Our target is a SnoaL-like domain-containing protein from Enterococcus, possibly one domain of a longer chain. The binder is a nanobody, and both chains are numbered sequentially from their first residue. Everything below, structures and outcomes alike, is computed; nothing has been measured.

Target sequence: MIEKERARRIADEVVTYFLSHDCTDITSQMTFKEVGFTAKVCGPCPERPADLEHFIDMLNTPRDITLENYYVELLGGHQTIHEEKDYYLLGLMIDEATIVFEDDFLTVHLFRKTYGQGN

Starting design: EVQLQASGGGFVQPGGSLRLSCAASGAVVYVYLMGWFRQAPGKEREFVSAIRTGRGETHYYADSVKGRFTISRDNSKNTVYLQMNSLRAEDTATYYCAWLLYSYTTEGAIYWGQGTQVTVSS

The predicted pose of the binder on its target:
């Protein structure tokens, strides 16, 4: 149950990224597997987001499993540090990402491994 | 939809070499895990090699190809290569590139390329 709530907040933060760029026709798909959770968020974005490279760099932040309860409380739109965006918090909570922008269409794939499970 | 373009297949004698390449379309593409699979007639598609580039570069190989195949990428983030040396008849297969999200299996693939045929025969 806690893991499903974390997954929802992670996916919602990607949706917030789309909305902050006026990309308002959004599809979000979450899939839960034994190995972990995947998210795919996609939709038309008429203009390429100006901060897309920064978003990608922040998603490349190494995952930190030791303080995840603290990170999840910060995720979801409240601002506790005025100079940071939630992108770096998102990176701390995921293991893999793939991001594509082509033909005015943005797609974000995320994977988060479930620890304590087998393969 | 992302289109992966695999190339470099061909006909080669045993002991020979081929270099496969796989490139992606798109204006901005970031992929952390890319790989190669192969499928011989009558067999399941099997993992060959993968490269992970986010958060440090790591190379992965199936046991059957270790020491003979080398995966790499160029300075572009979106092109991956498979250098295949000391080719054997059992390497004959259709080779597919893929972008992977979480595993070195077909289930973990999120985008596939078209296959390129590699034939190793006298």
């Amino acid at each position: 149950m806690i893991e499903k709530e974390r997954a929802r907040r992670i996916a919602d933060e990607v949706v917030t990224y789309f909305l902050s760029h006026d990309c308002t026709d959004i599809t979000s798909q979450m899939t839960f597997k034994e190995v972990g959770f995947t998210a795919k968020v996609c939709g038309p974005c008429p203009e390429r987001p100006a901060d897309l490279e920064h978003f990608i760099d922040m998603l490349n932040t190494p995952r930190d499993i030791t303080l995840e309860n603290y990170y999840v409380e910060l995720l979801g739109g409240h601002q506790t540090i005025h100079e940071e965006k939630d992108y770096y918090l998102l990176g701390l909570m995921i293991d893999e990402a793939t991001i594509v922008f082509e033909d005015d269409f943005l797609t974000v794939h995320l994977f988060r491994k479930t620890y304590g499970q087998g393969n | 939809e992302v289109q992966l373009q695999a190339s470099g297949g061909g006909f080669v004698q045993p002991g020979g070499s081929l270099r496969l390449s796989c490139a992606a379309s798109g204006a901005v593409v970031y992929v952390y895990l890319m790989g190669w699979f192969r499928q011989a007639p009558g067999k399941e598609r099997e993992f060959v090699s993968a490269i992970r580039t986010g958060r440090g570069e790591t190379h992965y190989y199936a046991d059957s190809v270790k020491g003979r195949f080398t995966i790499s990428r160029d300075n572009s983030k979106n092109t991956v290569y498979l250098q295949m040396n000391s080719l054997r008849a059992e390497d004959t297969a259709t080779y597919y590139c893929a972008w992977l999200l979480y595993s070195y299996t077909t289930e973990g693939a999120i985008y596939w390329g078209q296959g390129t045929q590699v034939t190793v025969s006298s």

How does the starting design sit? Its three binding loops (CDRs) lie across target strands, chiefly residues 95 to 102 and 107 to 111, and reach a neighbouring helix and loop around N60. In CDR1, binder V28 and Y30 pair backbone to backbone with target F101 and I99, while Y32 bonds to N60. In CDR2, R52 forms a salt bridge with target E96, and R55 bonds to several backbone positions between L59 and D95. In CDR3, L101 nestles among target T38, E96, H109, L110 and F111, with Y102, I110 and Y111 around it.

## Trial 1: four positions in CDR1

Problem: What happens with G26L + A27V + Y30L + V31D? Binder Y30 packs on target I56 and pairs with the I99 backbone. The other three residues make only slight contact, near target T98, F101 and E102.

Solution: The predicted effect is neutral, so the best design so far stays as it is. L30 keeps only a light touch on I56, and D31 comes near target N60 and A97 without a firm contact. The contacts do not explain why so much loosening costs so little.

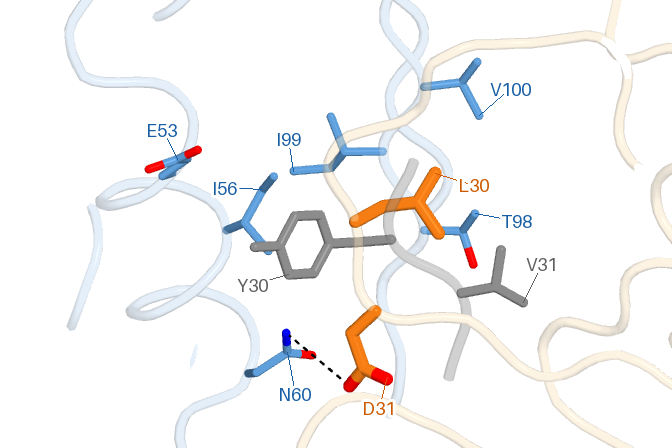
Close-up of Y30L and V31D near target I56, N60, T98 and I99, with the old side chain in gray, the new one in orange and the target's residues in blue. The close-ups each come from a single predicted structure, whose polar contacts are dashed; the text counts only contacts that most of the models share.

## Trial 2: an acid at position 111

Problem: Binder Y111, in CDR3, packs on target H109 and hydrogen-bonds to it. What does Y111D do?

Solution: Predicted binding is essentially unchanged, and the mutation is not carried forward. D111 has no steady partner on the target. The small acid lacks tyrosine's ring, which probably explains the lost packing, yet losing it carries no clear predicted cost.

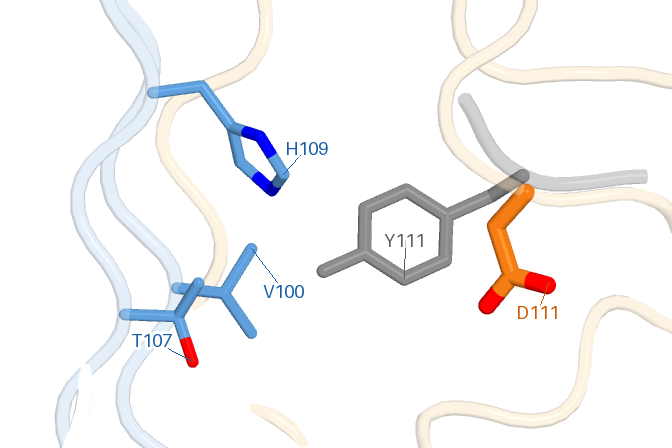
Close-up of Y111D beside target V100, T107 and H109.

## Trial 3: a smaller ring at position 111

Problem: The same tyrosine, with the same hold on target H109, now becomes histidine: Y111H. Does keeping a ring matter?

Solution: Again there is no real predicted difference, and Y111 stays. H111 also finds no steady contact, while binder W99 now packs on target V100. Aspartate and histidine differ greatly in chemistry but fare alike, so this position seems tolerant.

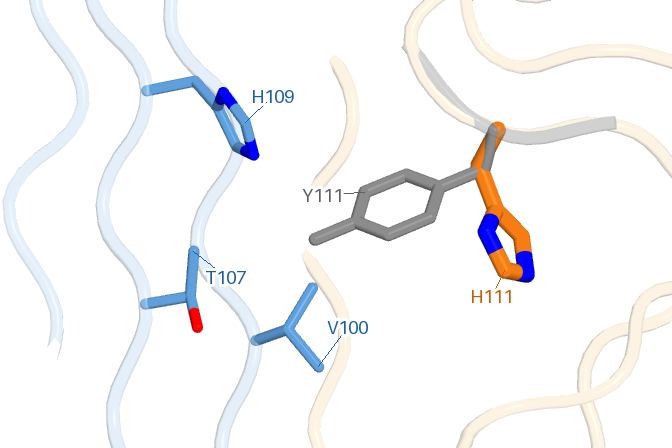
Close-up of Y111H beside target V100, T107 and H109.

## Trial 4: three positions across CDR3

Problem: Consider W99M + L101R + I110T. Binder W99 lies close to target T98 and V100, L101 packs among T38, E96, H109, L110 and F111, and I110 packs on T98 and H109. Can the loop take all three?

Solution: A large predicted loss follows, and the mutations are dropped. The model cannot place this variant dependably, so no new contacts can be read. A charged arginine probably suits L101's largely greasy surroundings poorly, but the trial cannot separate the three changes.

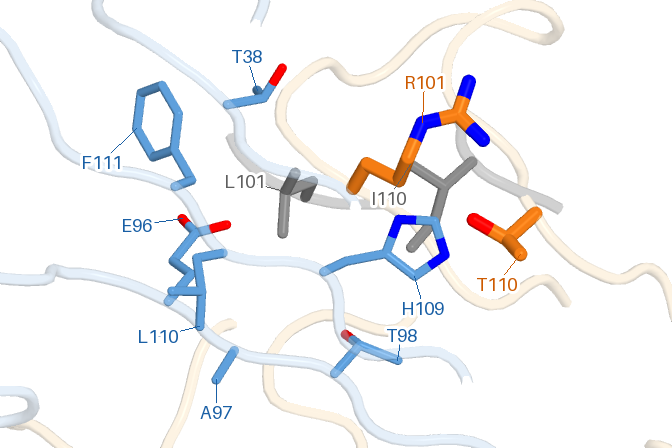
Close-up of L101R and I110T near target T38, E96, T98, H109 and F111.

## Trial 5: CDR1 and CDR3 together

Problem: Now take Y30R + V31L + L101I + Y102N. Binder Y30 packs on target I56 and pairs with I99, V31 sits near T98, L101 fills its CDR3 site, and Y102 packs on K33, V35, T38 and F111. What becomes of the interface?

Solution: Binding is predicted to be far weaker, and the best design so far is kept. With no trustworthy placement, the new contacts are unknown. Swapping Y102 for a small polar asparagine probably gives up packing, though the loss belongs to the set as a whole.

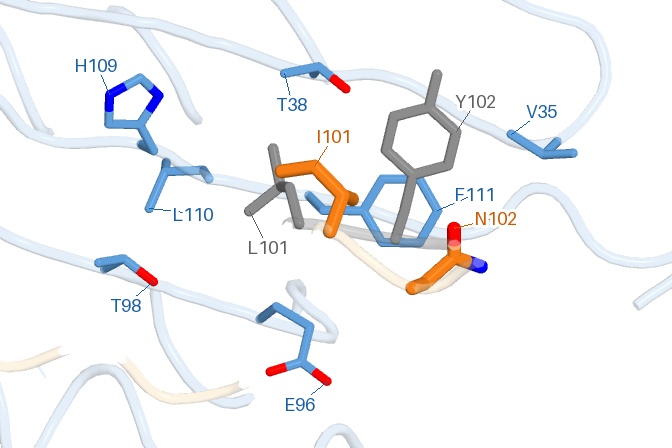
Close-up of L101I and Y102N near target V35, T38, E96, H109 and F111.

## Trial 6: one change in each loop

Problem: What does Y30R + R55F + I110Y do? Binder Y30 meets target I56 and I99, I110 packs on T98 and H109, and R55 bonds to a run of target backbone while packing on N60 and P62.

Solution: The predicted effect is negative, and none of the three is kept. The modelled placement is again too uncertain to show what the new residues touch. With all three loops altered at once, no single cause can be named.

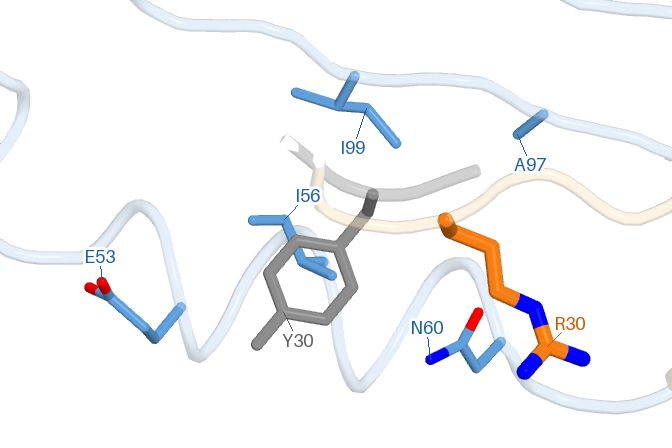
Close-up of Y30R near target I56, N60, A97 and I99.

## Trial 7: lysine at position 101

Problem: Binder L101 packs on target T38, E96, H109, L110 and F111. With nothing else altered, what does L101K do?

Solution: This one mutation brings a large predicted loss, so L101 stays. The new contacts cannot be read with confidence. The likely reason is that a charged chain is a poor replacement for a greasy one beside target L110 and F111, even with the acidic E96 nearby.

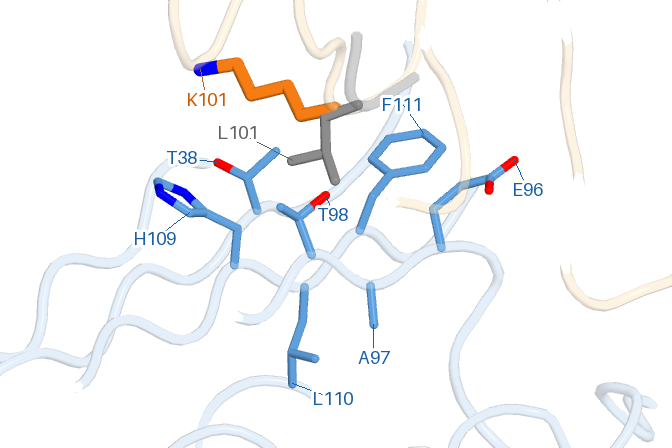
Close-up of L101K near target T38, E96, H109, L110 and F111.

## Trial 8: four positions across the loops

Problem: Try V29I + V31S + G54K + I110L. Binder V29 lies near target I99 and V100, V31 near T98, and G54 near N60, while I110 packs on T98 and H109. Does the group help or hurt?

Solution: It is predicted to strengthen binding, and all four mutations become part of the best design so far. I29 packs on target V100, S31 bonds to T98, and L110 keeps its predecessor's partners. K54 bonds to the backbone of L59 and D95, and its positive charge probably suits the acidic D95. Credit is shared among the four.

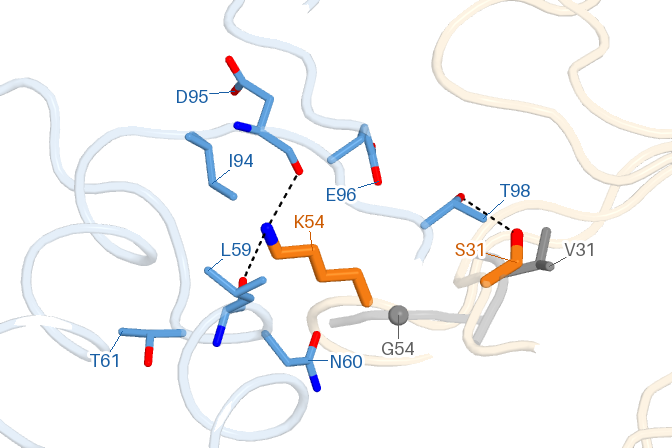
Close-up of G54K and V31S near target L59, N60, D95 and T98.

## Trial 9: more aromatic bulk

Problem: What follows from V28F + Y30F + L110W? Binder V28 pairs with the target F101 backbone. Y30 now bonds to target R48 and E53 as well as pairing with I99, and L110 packs on T98 and H109.

Solution: Predicted binding is weaker, and the design goes back to V28, Y30 and L110. F28 gains packing on target R48, L52 and I56, and W110 keeps L110's partners. F30 lacks tyrosine's hydroxyl, which accounts for its missing side-chain bonds, but not necessarily for the overall loss.

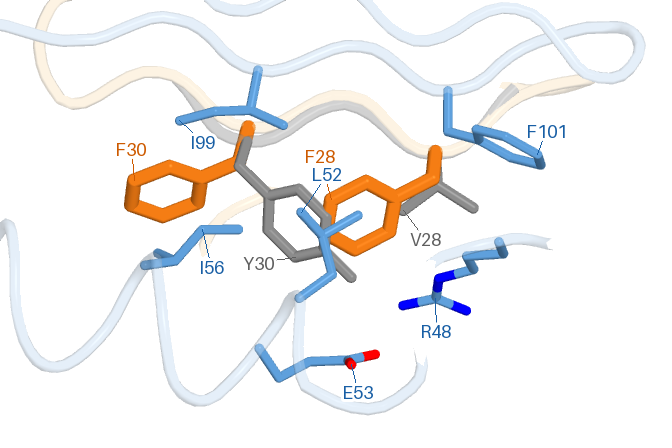
Close-up of Y30F and V28F near target R48, L52, E53, I56 and I99.

## Trial 10: phenylalanine at position 110

Problem: Binder L110 packs on target T98 and H109. What does L110F do by itself?

Solution: A predicted loss, so leucine remains. F110 touches the same two target residues, so its own contacts do not explain the result. Perhaps the bulkier ring fits less well, since binder L101 also loses its packing on target E96 and A97.

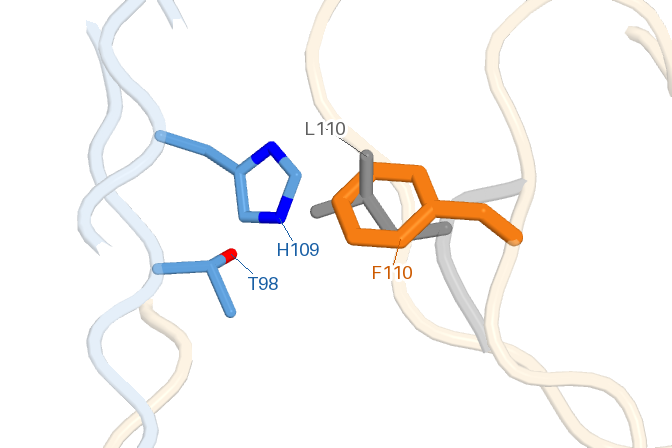
Close-up of L110F beside target T98 and H109.

## Trial 11: smaller residues in each loop

Problem: Consider V28T + R55G + Y102G. Binder V28 pairs with the target F101 backbone, and R55 now packs only on P62. Y102 bonds to target K33 and packs on V35, T38 and F111. Can two large side chains simply go?

Solution: The trio gives a predicted gain and is carried forward. T28 keeps the F101 pairing, G55 bonds through its backbone to target N60, and the backbone of G102 bonds to E96. Backbone bonds may partly make up for the lost side chains, but the mutations were not tested apart.

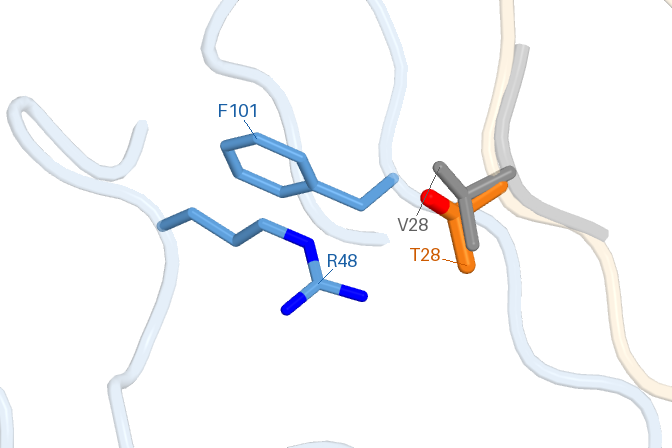
Close-up of V28T beside target R48 and F101.

## Trial 12: serine at position 32

Problem: Binder Y32 bonds to the target I56 backbone, packs on L59, N60 and A97, and pairs with the A97 backbone. What is the effect of Y32S alone?

Solution: Predicted binding is stronger, and S32 joins the best design so far. It keeps the backbone pairing with target A97 and adds a side-chain bond there, while binder Y30 now bonds to N60. Since much packing disappears, the contacts do not fully explain the gain.

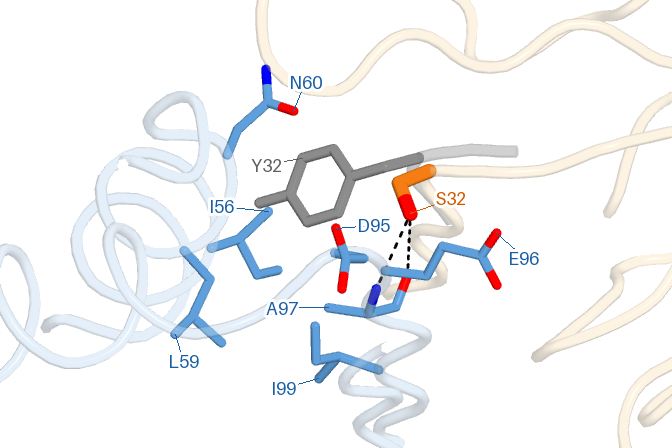
Close-up of Y32S near target I56, L59, N60 and A97.

## Trial 13: conservative-looking swaps

Problem: How does R52K + L101V + Y111I fare? Binder R52 bonds to the target D95 backbone, L101 fills its usual site, and Y111 packs on V100 and bonds to H109.

Solution: It is predicted to weaken binding greatly, and all three are rejected. K52 keeps the D95 bond and I111 loses steady contact. V101 holds only target F111, probably because valine is too short to fill leucine's space, although the trial does not isolate it.

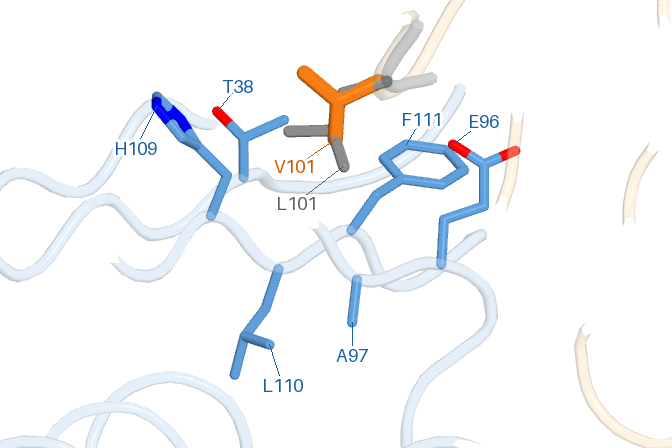
Close-up of L101V near target T38, E96, H109, L110 and F111.

## Trial 14: lysine at position 110

Problem: Binder L110 still packs on target T98 and H109. Would a long charged chain serve in its place, as L110K?

Solution: The predicted effect is negative, and L110 stays. K110 only grazes target H109. A charged end probably replaces leucine's greasy packing poorly here, despite new packing by binder Y30 on N60 and A97.

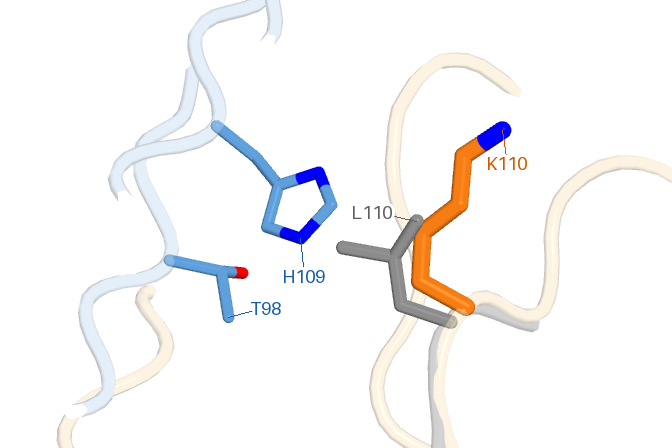
Close-up of L110K beside target T98 and H109.

## Trial 15: greasy residues at four positions

Problem: Last comes T28F + Y30V + S32F + G102I. Binder T28 bonds to target R48 and packs on it and L52, Y30 packs on I56 and I99 and bonds to N60, S32 bonds to A97, and the G102 backbone bonds to E96. Does added grease help?

Solution: Predicted binding holds level, so the best design so far is unchanged. F28, F32 and I102 all gain packing, while V30 loses the bond to target N60. Extra greasy contact may be offset by lost polar contact, but the balance cannot be split by position.

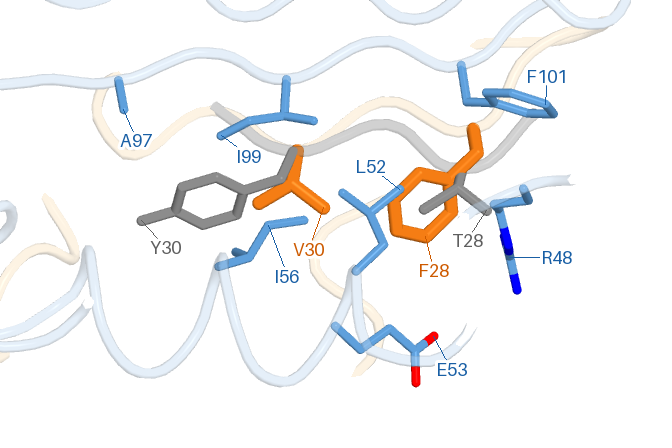
Close-up of T28F and Y30V near target R48, L52, I56, I99 and F101.

## The final design

The overall best is the design from trial 12, with a large predicted gain over the start.

Final design: EVQLQASGGGFVQPGGSLRLSCAASGATIYSSLMGWFRQAPGKEREFVSAIRTKGGETHYYADSVKGRFTISRDNSKNTVYLQMNSLRAEDTATYYCAWLLGSYTTEGALYWGQGTQVTVSS

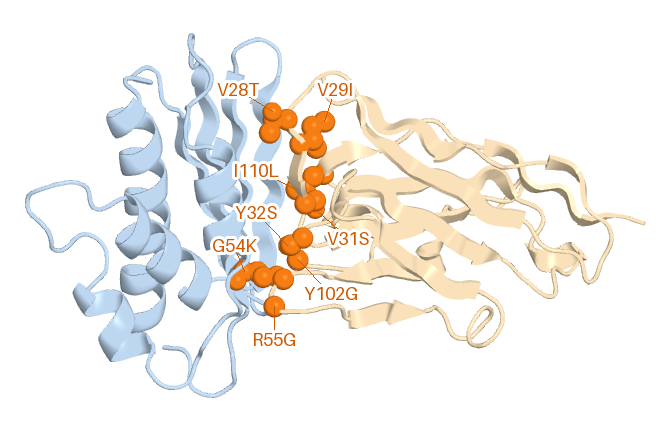
The whole final complex, with the target in pale blue, the binder in pale orange and the side chains that differ from the start as orange spheres.

## What this target wants from a binder

The predictions favor a greasy CDR3 anchor. Position 101 matters most clearly: keep leucine, because lysine alone is costly, and arginine, isoleucine and valine all appear in sets that lose heavily. Position 110 also wants leucine; phenylalanine and lysine each lose alone, and threonine, tyrosine and tryptophan appear only in losing sets.

In CDR1, backbone pairing with target A97, I99 and F101 runs through positions 32, 30 and 28. A small serine at 32 is favored over tyrosine. Threonine serves at 28, and phenylalanine there shows no clear benefit. Tyrosine is a sound choice at 30, where arginine appears only in losing sets. In CDR2, lysine at 54 suits the surface near target D95, and glycine is accepted at 55, though both arrived in company. Position 111 looks forgiving.

What should be avoided, then, is charge at 101 or 110, bulky rings at 110, and the assumption that more packing always means stronger predicted binding.